Fitting a minibinder to a Vigna cold shock domain

A histidine sits beside a patch of exposed phenylalanines on the strands of our target, a cold shock domain (CSD) protein from Vigna. Charged and polar residues surround the patch, and a helical minibinder of 91 residues lies across it. Structures and outcomes here are computed, not measured, with each change judged by its modelled interface.

The target sequence: MADTPRSKGTVKWFNQDKGFGFITPQDGSSDVFVHYTAIRSDGYRSLTDGQSVEYLIVYENDGRPSAVDVTLATTGDVTSATTGEVTPATTGEVTPAV

The starting binder: SNNLSPRERRVRRIVRMYVREIKKLEKKAPKDVRRELRKLFRAVRKNASFKRLGRLVERIIKLLQKKPPKTKAHKILDHKIARIAEALASQ

Here is the predicted structure of the unmutated complex.
């Protein structure tokens, strides 16, 4: 449970009066129900249409997905692993060119 | 006779499923919520219009939201009621 990779998605819509909405998963899978009690609470428990979010998925008894532990997505996870070669020796490089 | 579209039949099936789950938690609900739940259960059994079911569900949501969910049972109940509201509103 704690080791499950978090899903990413965008809030499709959220109705503040009713306290629920749907997330469109980034991977193109079916929309995921989100309830306000599933939002990780450090303050206001609401979402805005179009917000990027991260969450875990649990399944209802009929197999439909619900989001839990929902947080606002931080900066996109863009980690550029540069080259596999760490140091082209700009100076003092001794790797043979042959 | 049954004039319901396949979509409407699916919605009523989903609503009945969640009602069954909610009934298991009814005794853990506050008294005012329990009274409204019994009205909802009766309305679902009698195949009340989606408008009437929606109004009952909205009232229950407002009662549940007046108090922060304190117990796991309360959170589950709140979630299941919201699922019914979603099913009734789905297009």
């Amino acid at each position: 449970m704690a080791d499950t990779p978090r899903s990413k998605g965008t809030v499709k819509w959220f109705n503040q009066d009713k306290g629920f909405g749907f997330i469109t998963p980034q991977d193109g899978s079916s929309d995921v129900f989100v309830h306000y009690t599933a939002i990780r609470s450090d303050g206001y428990r609401s979402l805005t249409d179009g917000q990027s979010v991260e969450y875990l998925i649990v399944y209802e008894n009929d197999g439909r997905p619900s989001a839990v532990d929902v947080t606002l997505a931080t900066t996109g996870d863009v980690t550029s692993a540069t080259t596999g070669e760490v140091t082209p020796a700009t100076t003092g490089e001794v790797t043979p060119a042959v | 006779s049954n004039n319901l579209s396949p979509r409407e039949r699916r919605v009523r099936r989903i609503v009945r499923m969640y009602v069954r789950e909610i009934k298991k938690l009814e005794k853990k609900a506050p008294k005012d919520v329990r009274r409204e739940l019994r009205k909802l259960f009766r309305a679902v059994r009698k195949n009340a219009s989606f408008k009437r079911l929606g109004r009952l569900v909205e009232r229950i949501i407002k009662l549940l939201q007046k108090k922060p969910p304190k117990t796991k049972a309360h959170k589950i109940l709140d979630h299941k009621i919201a699922r019914i509201a979603e099913a009734l509103a789905s297009q």

The binder's helix 4 crosses target Phe20, Phe22, Phe33 and His35. Helix 1 meets the target between Glu60 and Arg64, while helix 3 reaches target Lys18 and Tyr36. Every substitution is in the binder, and each mutant is compared with the incumbent, the best design so far.

Q: What do His79Tyr and Glu86Phe do together in helix 4?

A: The mutant ranks far lower. Tyr79 keeps the histidine's contact with target Phe33 and hydrogen bond to Glu60, and also reaches target His35 and Ser66. Phe86 stays on the phenylalanine patch but cannot keep the salt bridge to target Arg64, and binder Arg83 trades its bridge to target Glu60 for one to Asp62. The disturbed charge pairing may be the cost, though neither substitution can be singled out.

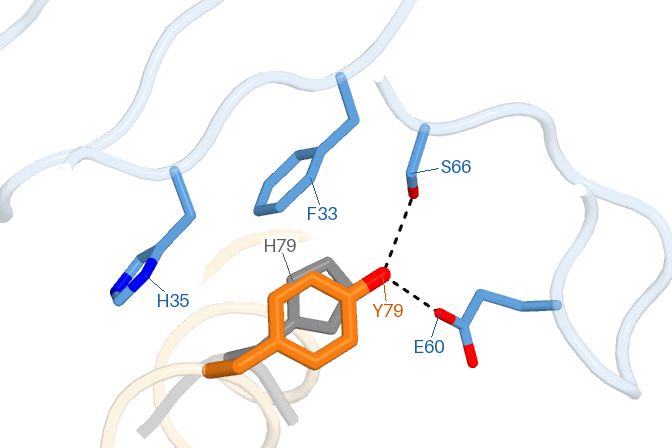
His79Tyr near target Phe33, His35, Glu60 and Ser66, with the old side chain gray, the new one orange and target residues blue. Each close-up shows one of several predicted models, with close polar atoms joined by dashes; a bond that most other predictions lack is treated as absent in the text.

Q: How does Lys80Ile, also in helix 4, fare?

A: It is predicted to be deleterious. Lys80 forms a salt bridge with target Glu60, whereas isoleucine finds no lasting partner. The positive charge appears useful beside this acid.

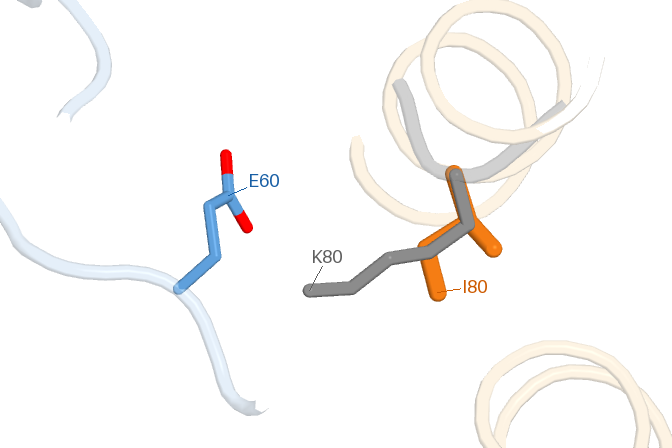
Lys80Ile and target Glu60.

Q: What about Asp78Ile in the same helix?

A: It scores far below the incumbent. Asp78 lies against target His35 and Tyr36 and hydrogen-bonds to both, with a backbone hydrogen bond to His35 as well. With isoleucine, the model cannot place the binder reliably. A branched, nonpolar side chain plausibly fits this close polar contact poorly.

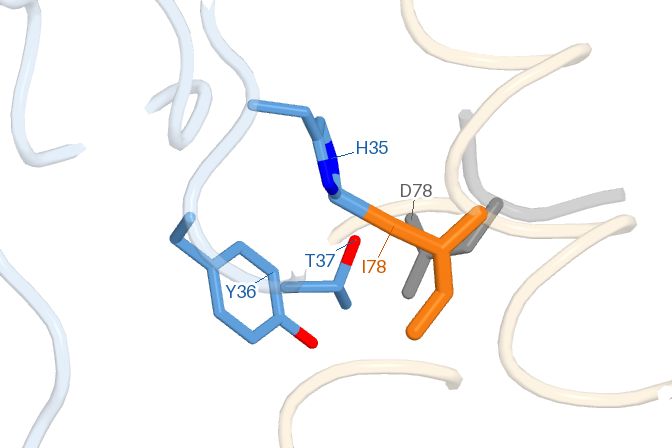
Asp78Ile with target His35, Tyr36 and Thr37.

Q: What happens when Gln65Pro in helix 3 accompanies His79Leu?

A: The pair underperforms badly in silico. Pro65 gives up the glutamine's contact with target Tyr36, and proline can distort a helix. Leu79 touches target Phe33 and His35 but cannot hydrogen-bond to Glu60. Either change could contribute.

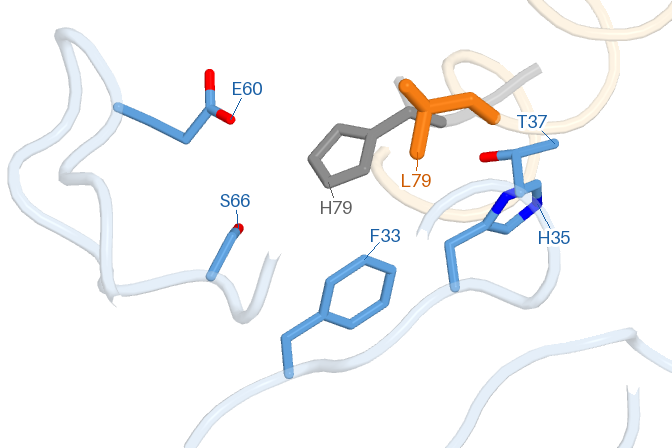
His79Leu among target Phe33, His35, Thr37, Glu60 and Ser66.

Q: How does Ala82Asn, in helix 4, compare?

A: It is predicted to be severely damaging. Ala82 nestles against target Phe20 and His35, and the asparagine version yields no dependable binding arrangement. There is probably little room for a larger, polar group against these rings.

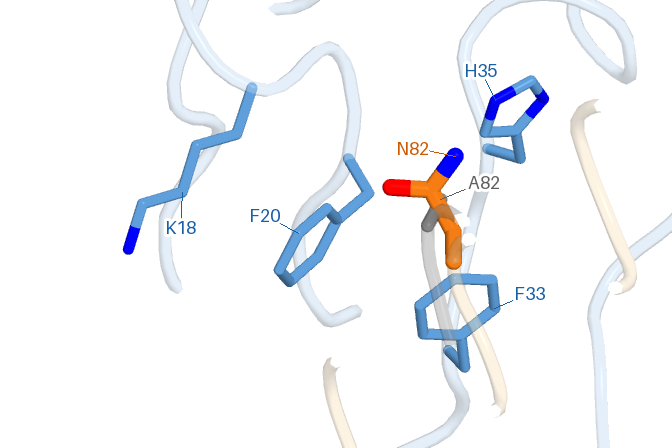
Ala82Asn with target Lys18, Phe20, Phe33 and His35.

Q: And His79Leu alone?

A: It ranks lower. Leucine again meets target Phe33 and His35, which apparently does not repay the lost hydrogen bond to Glu60. The drop is smaller than with Gln65Pro included, suggesting that the proline carries its own cost.

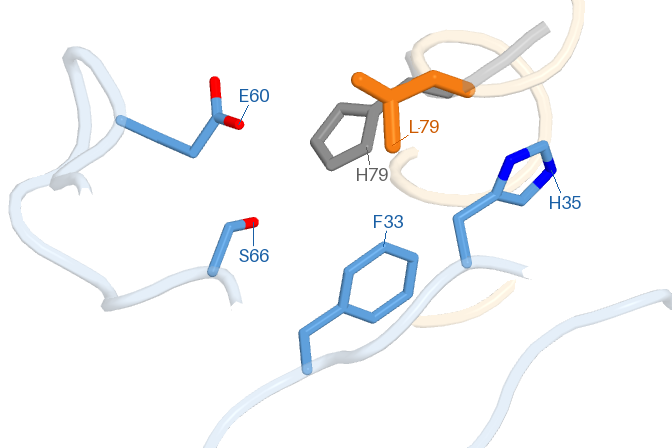
His79Leu beside target Phe33, His35, Glu60 and Ser66.

Q: What comes of pairing Asp78Asn with Lys80Glu?

A: This mutant scores far below the incumbent. Asn78 touches target His35 and Thr37 but makes none of the aspartate's hydrogen bonds. Glu80 replaces the salt bridge to target Glu60 with neighbouring negative charges. Both changes look unfavorable, and their shares are unknown.

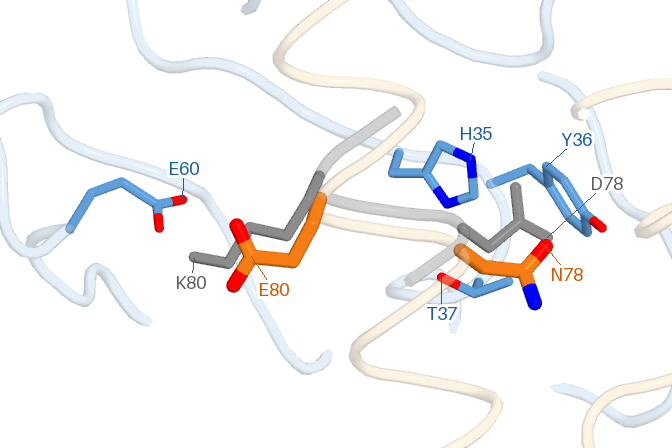
Asp78Asn and Lys80Glu with target His35, Tyr36, Thr37 and Glu60.

Q: What do Tyr18Ile in helix 1 and Arg83Met in helix 4 do?

A: Together they rank far lower. Binder Tyr18 rests on target Glu60 and hydrogen-bonds to Arg64. Binder Arg83 lies over target Phe33, pairs with Glu60, and hydrogen-bonds to Ser66 and the Pro65 backbone. The nonpolar replacements cannot reproduce that network, which may be why the model settles on no trustworthy complex.

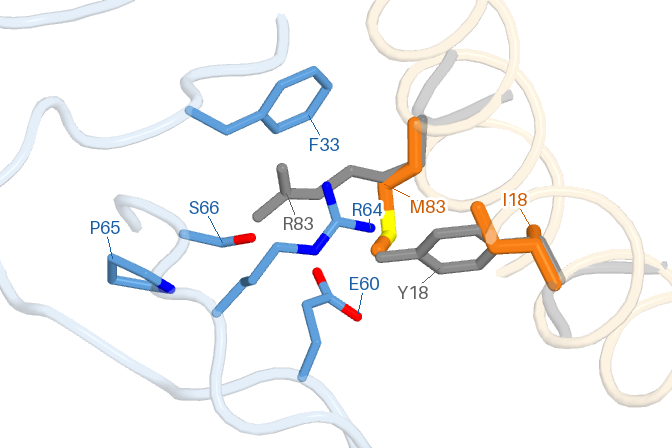
Arg83Met and Tyr18Ile, laid onto the earlier design's pose, with target Phe33, Glu60, Arg64, Pro65 and Ser66.

Q: What happens with Gln65Arg and Asp78Ser?

A: The pair ranks higher and becomes the incumbent. Arg65 keeps the contact with target Tyr36 and extends to the backbone of target Gln16 and Asp17, where carbonyl oxygens are natural partners for arginine's hydrogen bond donors. Ser78 sheds the aspartate's other contacts but preserves the backbone hydrogen bond to target His35. Binder Pro69 also settles against target Thr37. Longer reach at 65 and a compact residue at 78 could each help, but neither is tested alone.

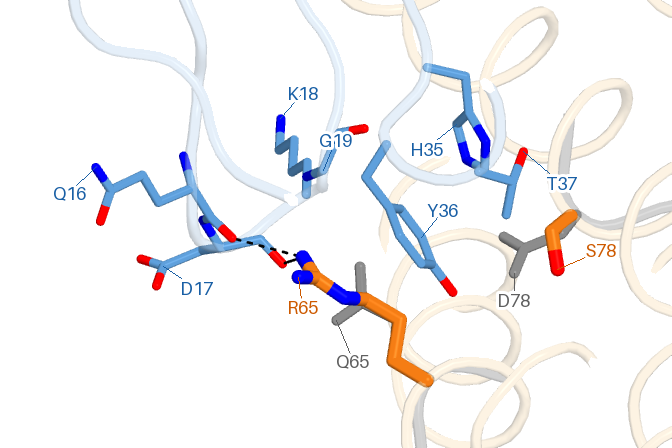
Gln65Arg and Asp78Ser with target Gln16, Asp17, His35 and Tyr36.

Q: How do Tyr18Arg and Glu21Asp fare in helix 1?

A: They are predicted to be strongly deleterious. Binder Arg18 forms salt bridges with target Glu60 and Asp62, but lacks the tyrosine's ring contact with Glu60 and hydrogen bond to Arg64. The shorter Asp21 loses the hydrogen bond to target Asn61. New charge pairs evidently do not guarantee a better prediction.

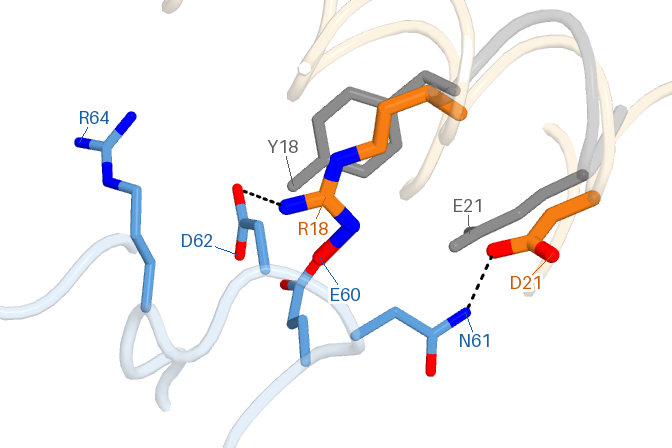
Tyr18Arg and Glu21Asp with target Glu60, Asn61, Asp62 and Arg64.

Q: What does Ala87Thr do near the end of helix 4?

A: It outperforms the incumbent in silico and is carried forward. Alanine has no consistent target contact, while threonine hydrogen-bonds to target Arg64, a likely source of the gain. Elsewhere, binder Glu58 and Arg65 come against target Lys18, and binder Tyr18 gains contact with target Asp62 while losing its hydrogen bond to Glu60.

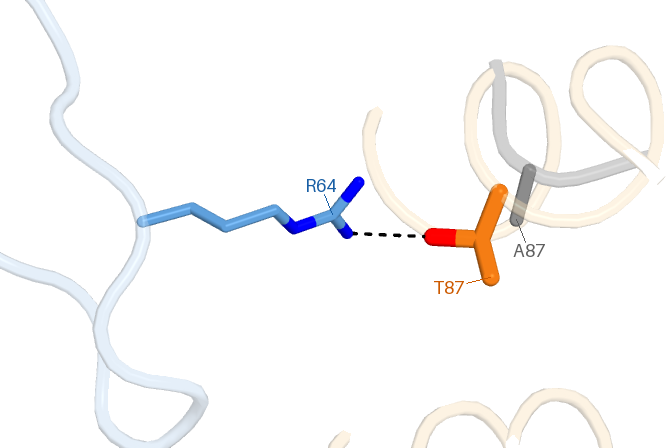
Ala87Thr and target Arg64.

Q: What about Lys31Pro in helix 2?

A: It is predicted to be neutral, so the incumbent stays. Neither residue engages the target. Binder Glu58 loses its salt bridge to target Lys18, and binder His79 its contact with target His35, without evident cost.

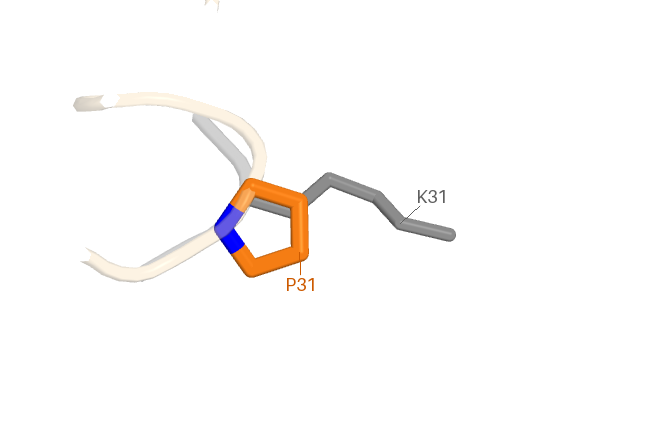
Lys31Pro, with no target residue close enough to draw.

Q: How do Glu21Tyr and Glu86Phe compare with the incumbent?

A: They score far below it. Tyr21 loses the hydrogen bond to target Asn61 and gains no stable contact. Phe86 touches target Phe20 and Phe22, but leaves Phe33 and forfeits the Arg64 salt bridge. An aromatic residue seems a natural match for this patch, yet glutamate can both lie along the rings and pair with the arginine, which may matter more.

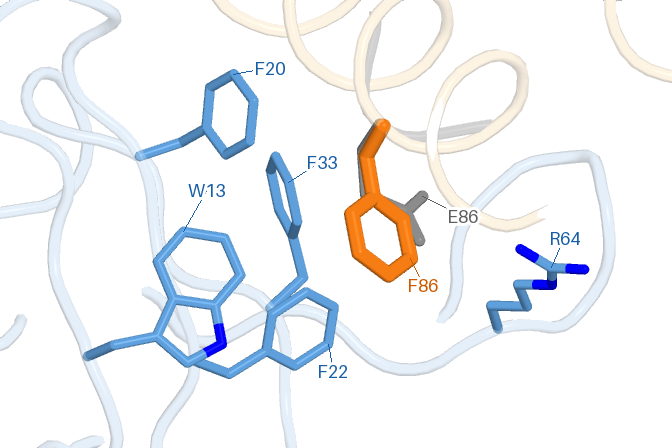
Glu86Phe with target Trp13, Phe20, Phe22, Phe33 and Arg64.

Q: What is the effect of Ser78Val?

A: The mutant ranks far lower. Valine touches target Tyr36 and Thr37, but the backbone hydrogen bond to His35 disappears. Like isoleucine, it branches next to the backbone and may obstruct that close approach.

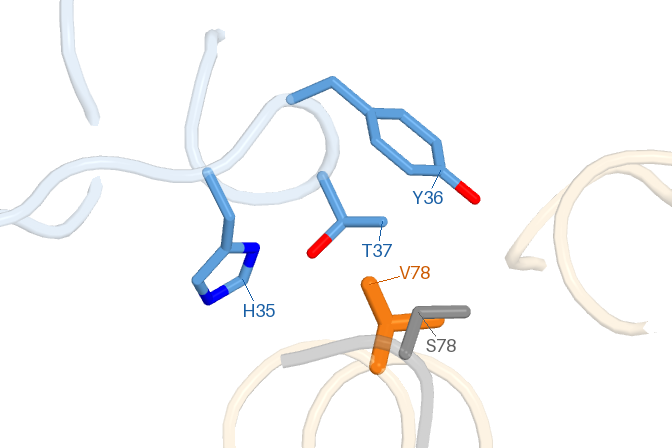
Ser78Val beside target His35, Tyr36 and Thr37.

Q: How does Lys75Arg fare in helix 4?

A: It ranks about level and is not adopted. Both side chains rest against target Thr37. Arginine avoids the lysine's close approach to the similarly charged target Arg45, with no apparent benefit.

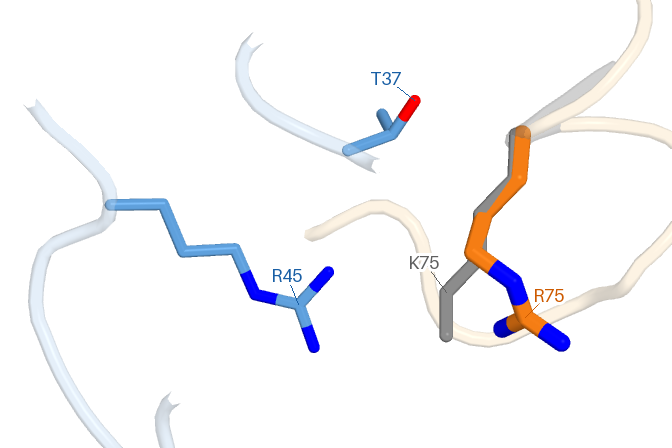
Lys75Arg with target Thr37 and Arg45.

Q: What do Ser78Leu and Glu86Ile do together?

A: They underperform in silico. Leu78 leans on target His35 and Tyr36 without the backbone hydrogen bond. Ile86 covers the phenylalanines and reaches target Trp13, but has no charge for Arg64. Binder Arg83 also loses its salt bridge to target Glu60. The added nonpolar contact seems insufficient to replace these polar links.

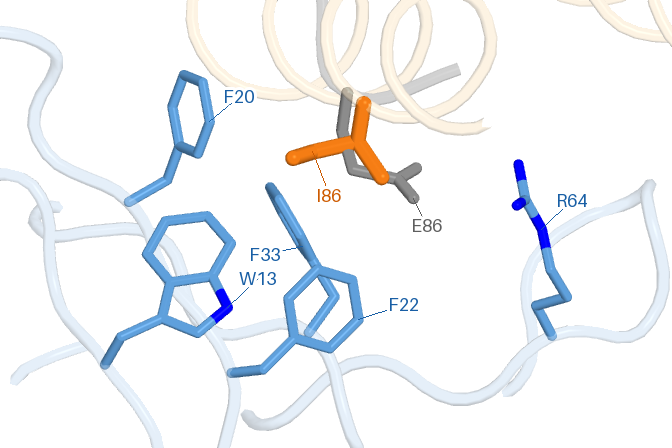
Glu86Ile among target Trp13, Phe20, Phe22, Phe33 and Arg64.

Q: What happens with Tyr18His and, in helix 4, Ala85Pro?

A: The combination is predicted to be highly damaging. Tyr18 lies against target Glu60 and Asp62 and hydrogen-bonds to the latter, whereas histidine only grazes Asp62. Pro85 retains little of the alanine's contact with target Phe20 and may bend the helix. Binder Lys80 also loses its bridge to target Glu60. Either substitution could be responsible.

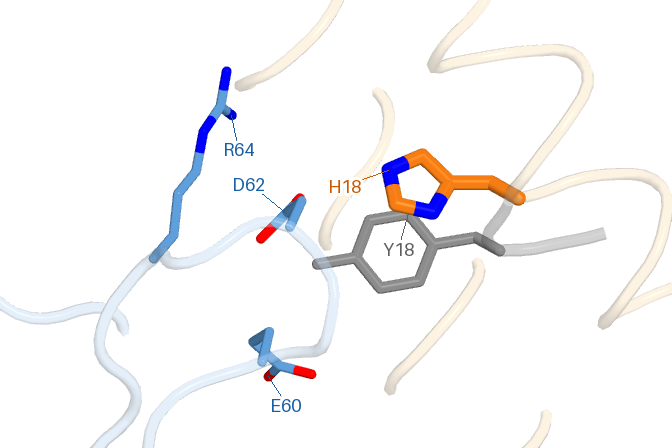
Tyr18His with target Glu60, Asp62 and Arg64.

Q: What about Lys75Asn?

A: It is predicted to be tolerated, without displacing the incumbent. Asparagine keeps the contact with target Thr37 and removes the positive charge near Arg45, while binder Pro69 slips off target Tyr36 and Thr37. Charge at position 75 seems to matter little.

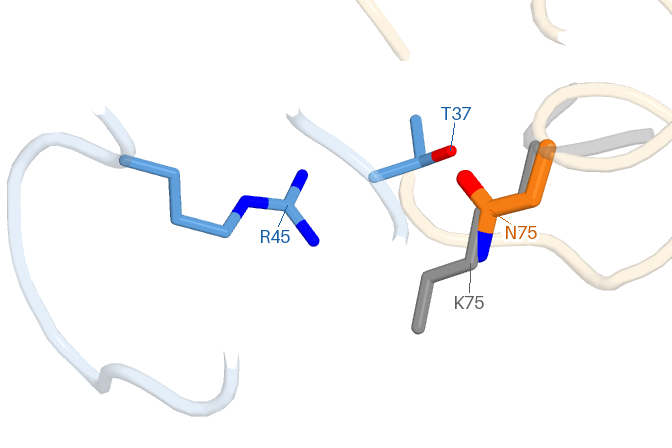
Lys75Asn with target Thr37 and Arg45.

The best design overall carries Gln65Arg, Asp78Ser and Ala87Thr. It ranks far higher than the start, and its interface is predicted with confidence.

Its sequence: SNNLSPRERRVRRIVRMYVREIKKLEKKAPKDVRRELRKLFRAVRKNASFKRLGRLVERIIKLLRKKPPKTKAHKILSHKIARIAETLASQ

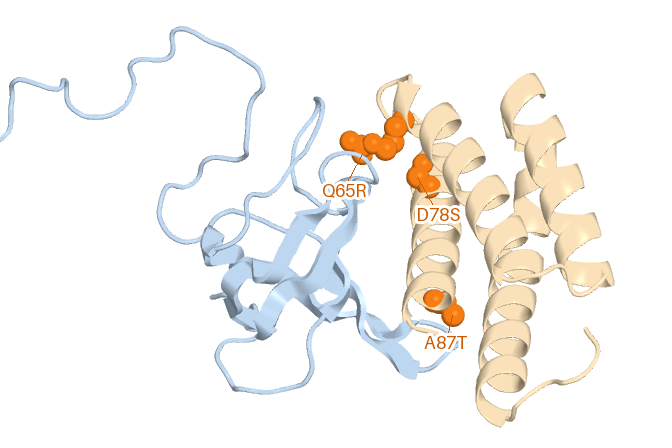
The whole final complex, with the target pale blue, the binder pale orange and side chains that differ from the start as orange spheres.

The predictions favor a binder whose helix 4 sits close to the target's aromatic patch, with small alanines at 82 and 85 against target Phe20. At binder position 78 they favor a compact polar residue that preserves the backbone hydrogen bond to target His35, as serine and aspartate do. Asparagine, tried only in a pair, does not keep it.

Around the patch, the model prefers polar partners: binder His79, Lys80 and Arg83 for target Glu60, and binder Glu86 and Thr87 for target Arg64. The best design also uses Arg65 to reach the backbone of target Gln16 and Asp17, and Tyr18 and Glu21 to meet target Asp62 and Asn61. Support for positions 18, 21, 65, 83, 85 and 86 comes only from paired substitutions. Positions 31 and 75 accept the changes tried.

The predictions argue against enlarging Ala82, putting branched nonpolar residues at 78, introducing proline into the contacting helices, and trading salt bridges or hydrogen bonds for extra hydrophobic contact, even beside the target's exposed rings.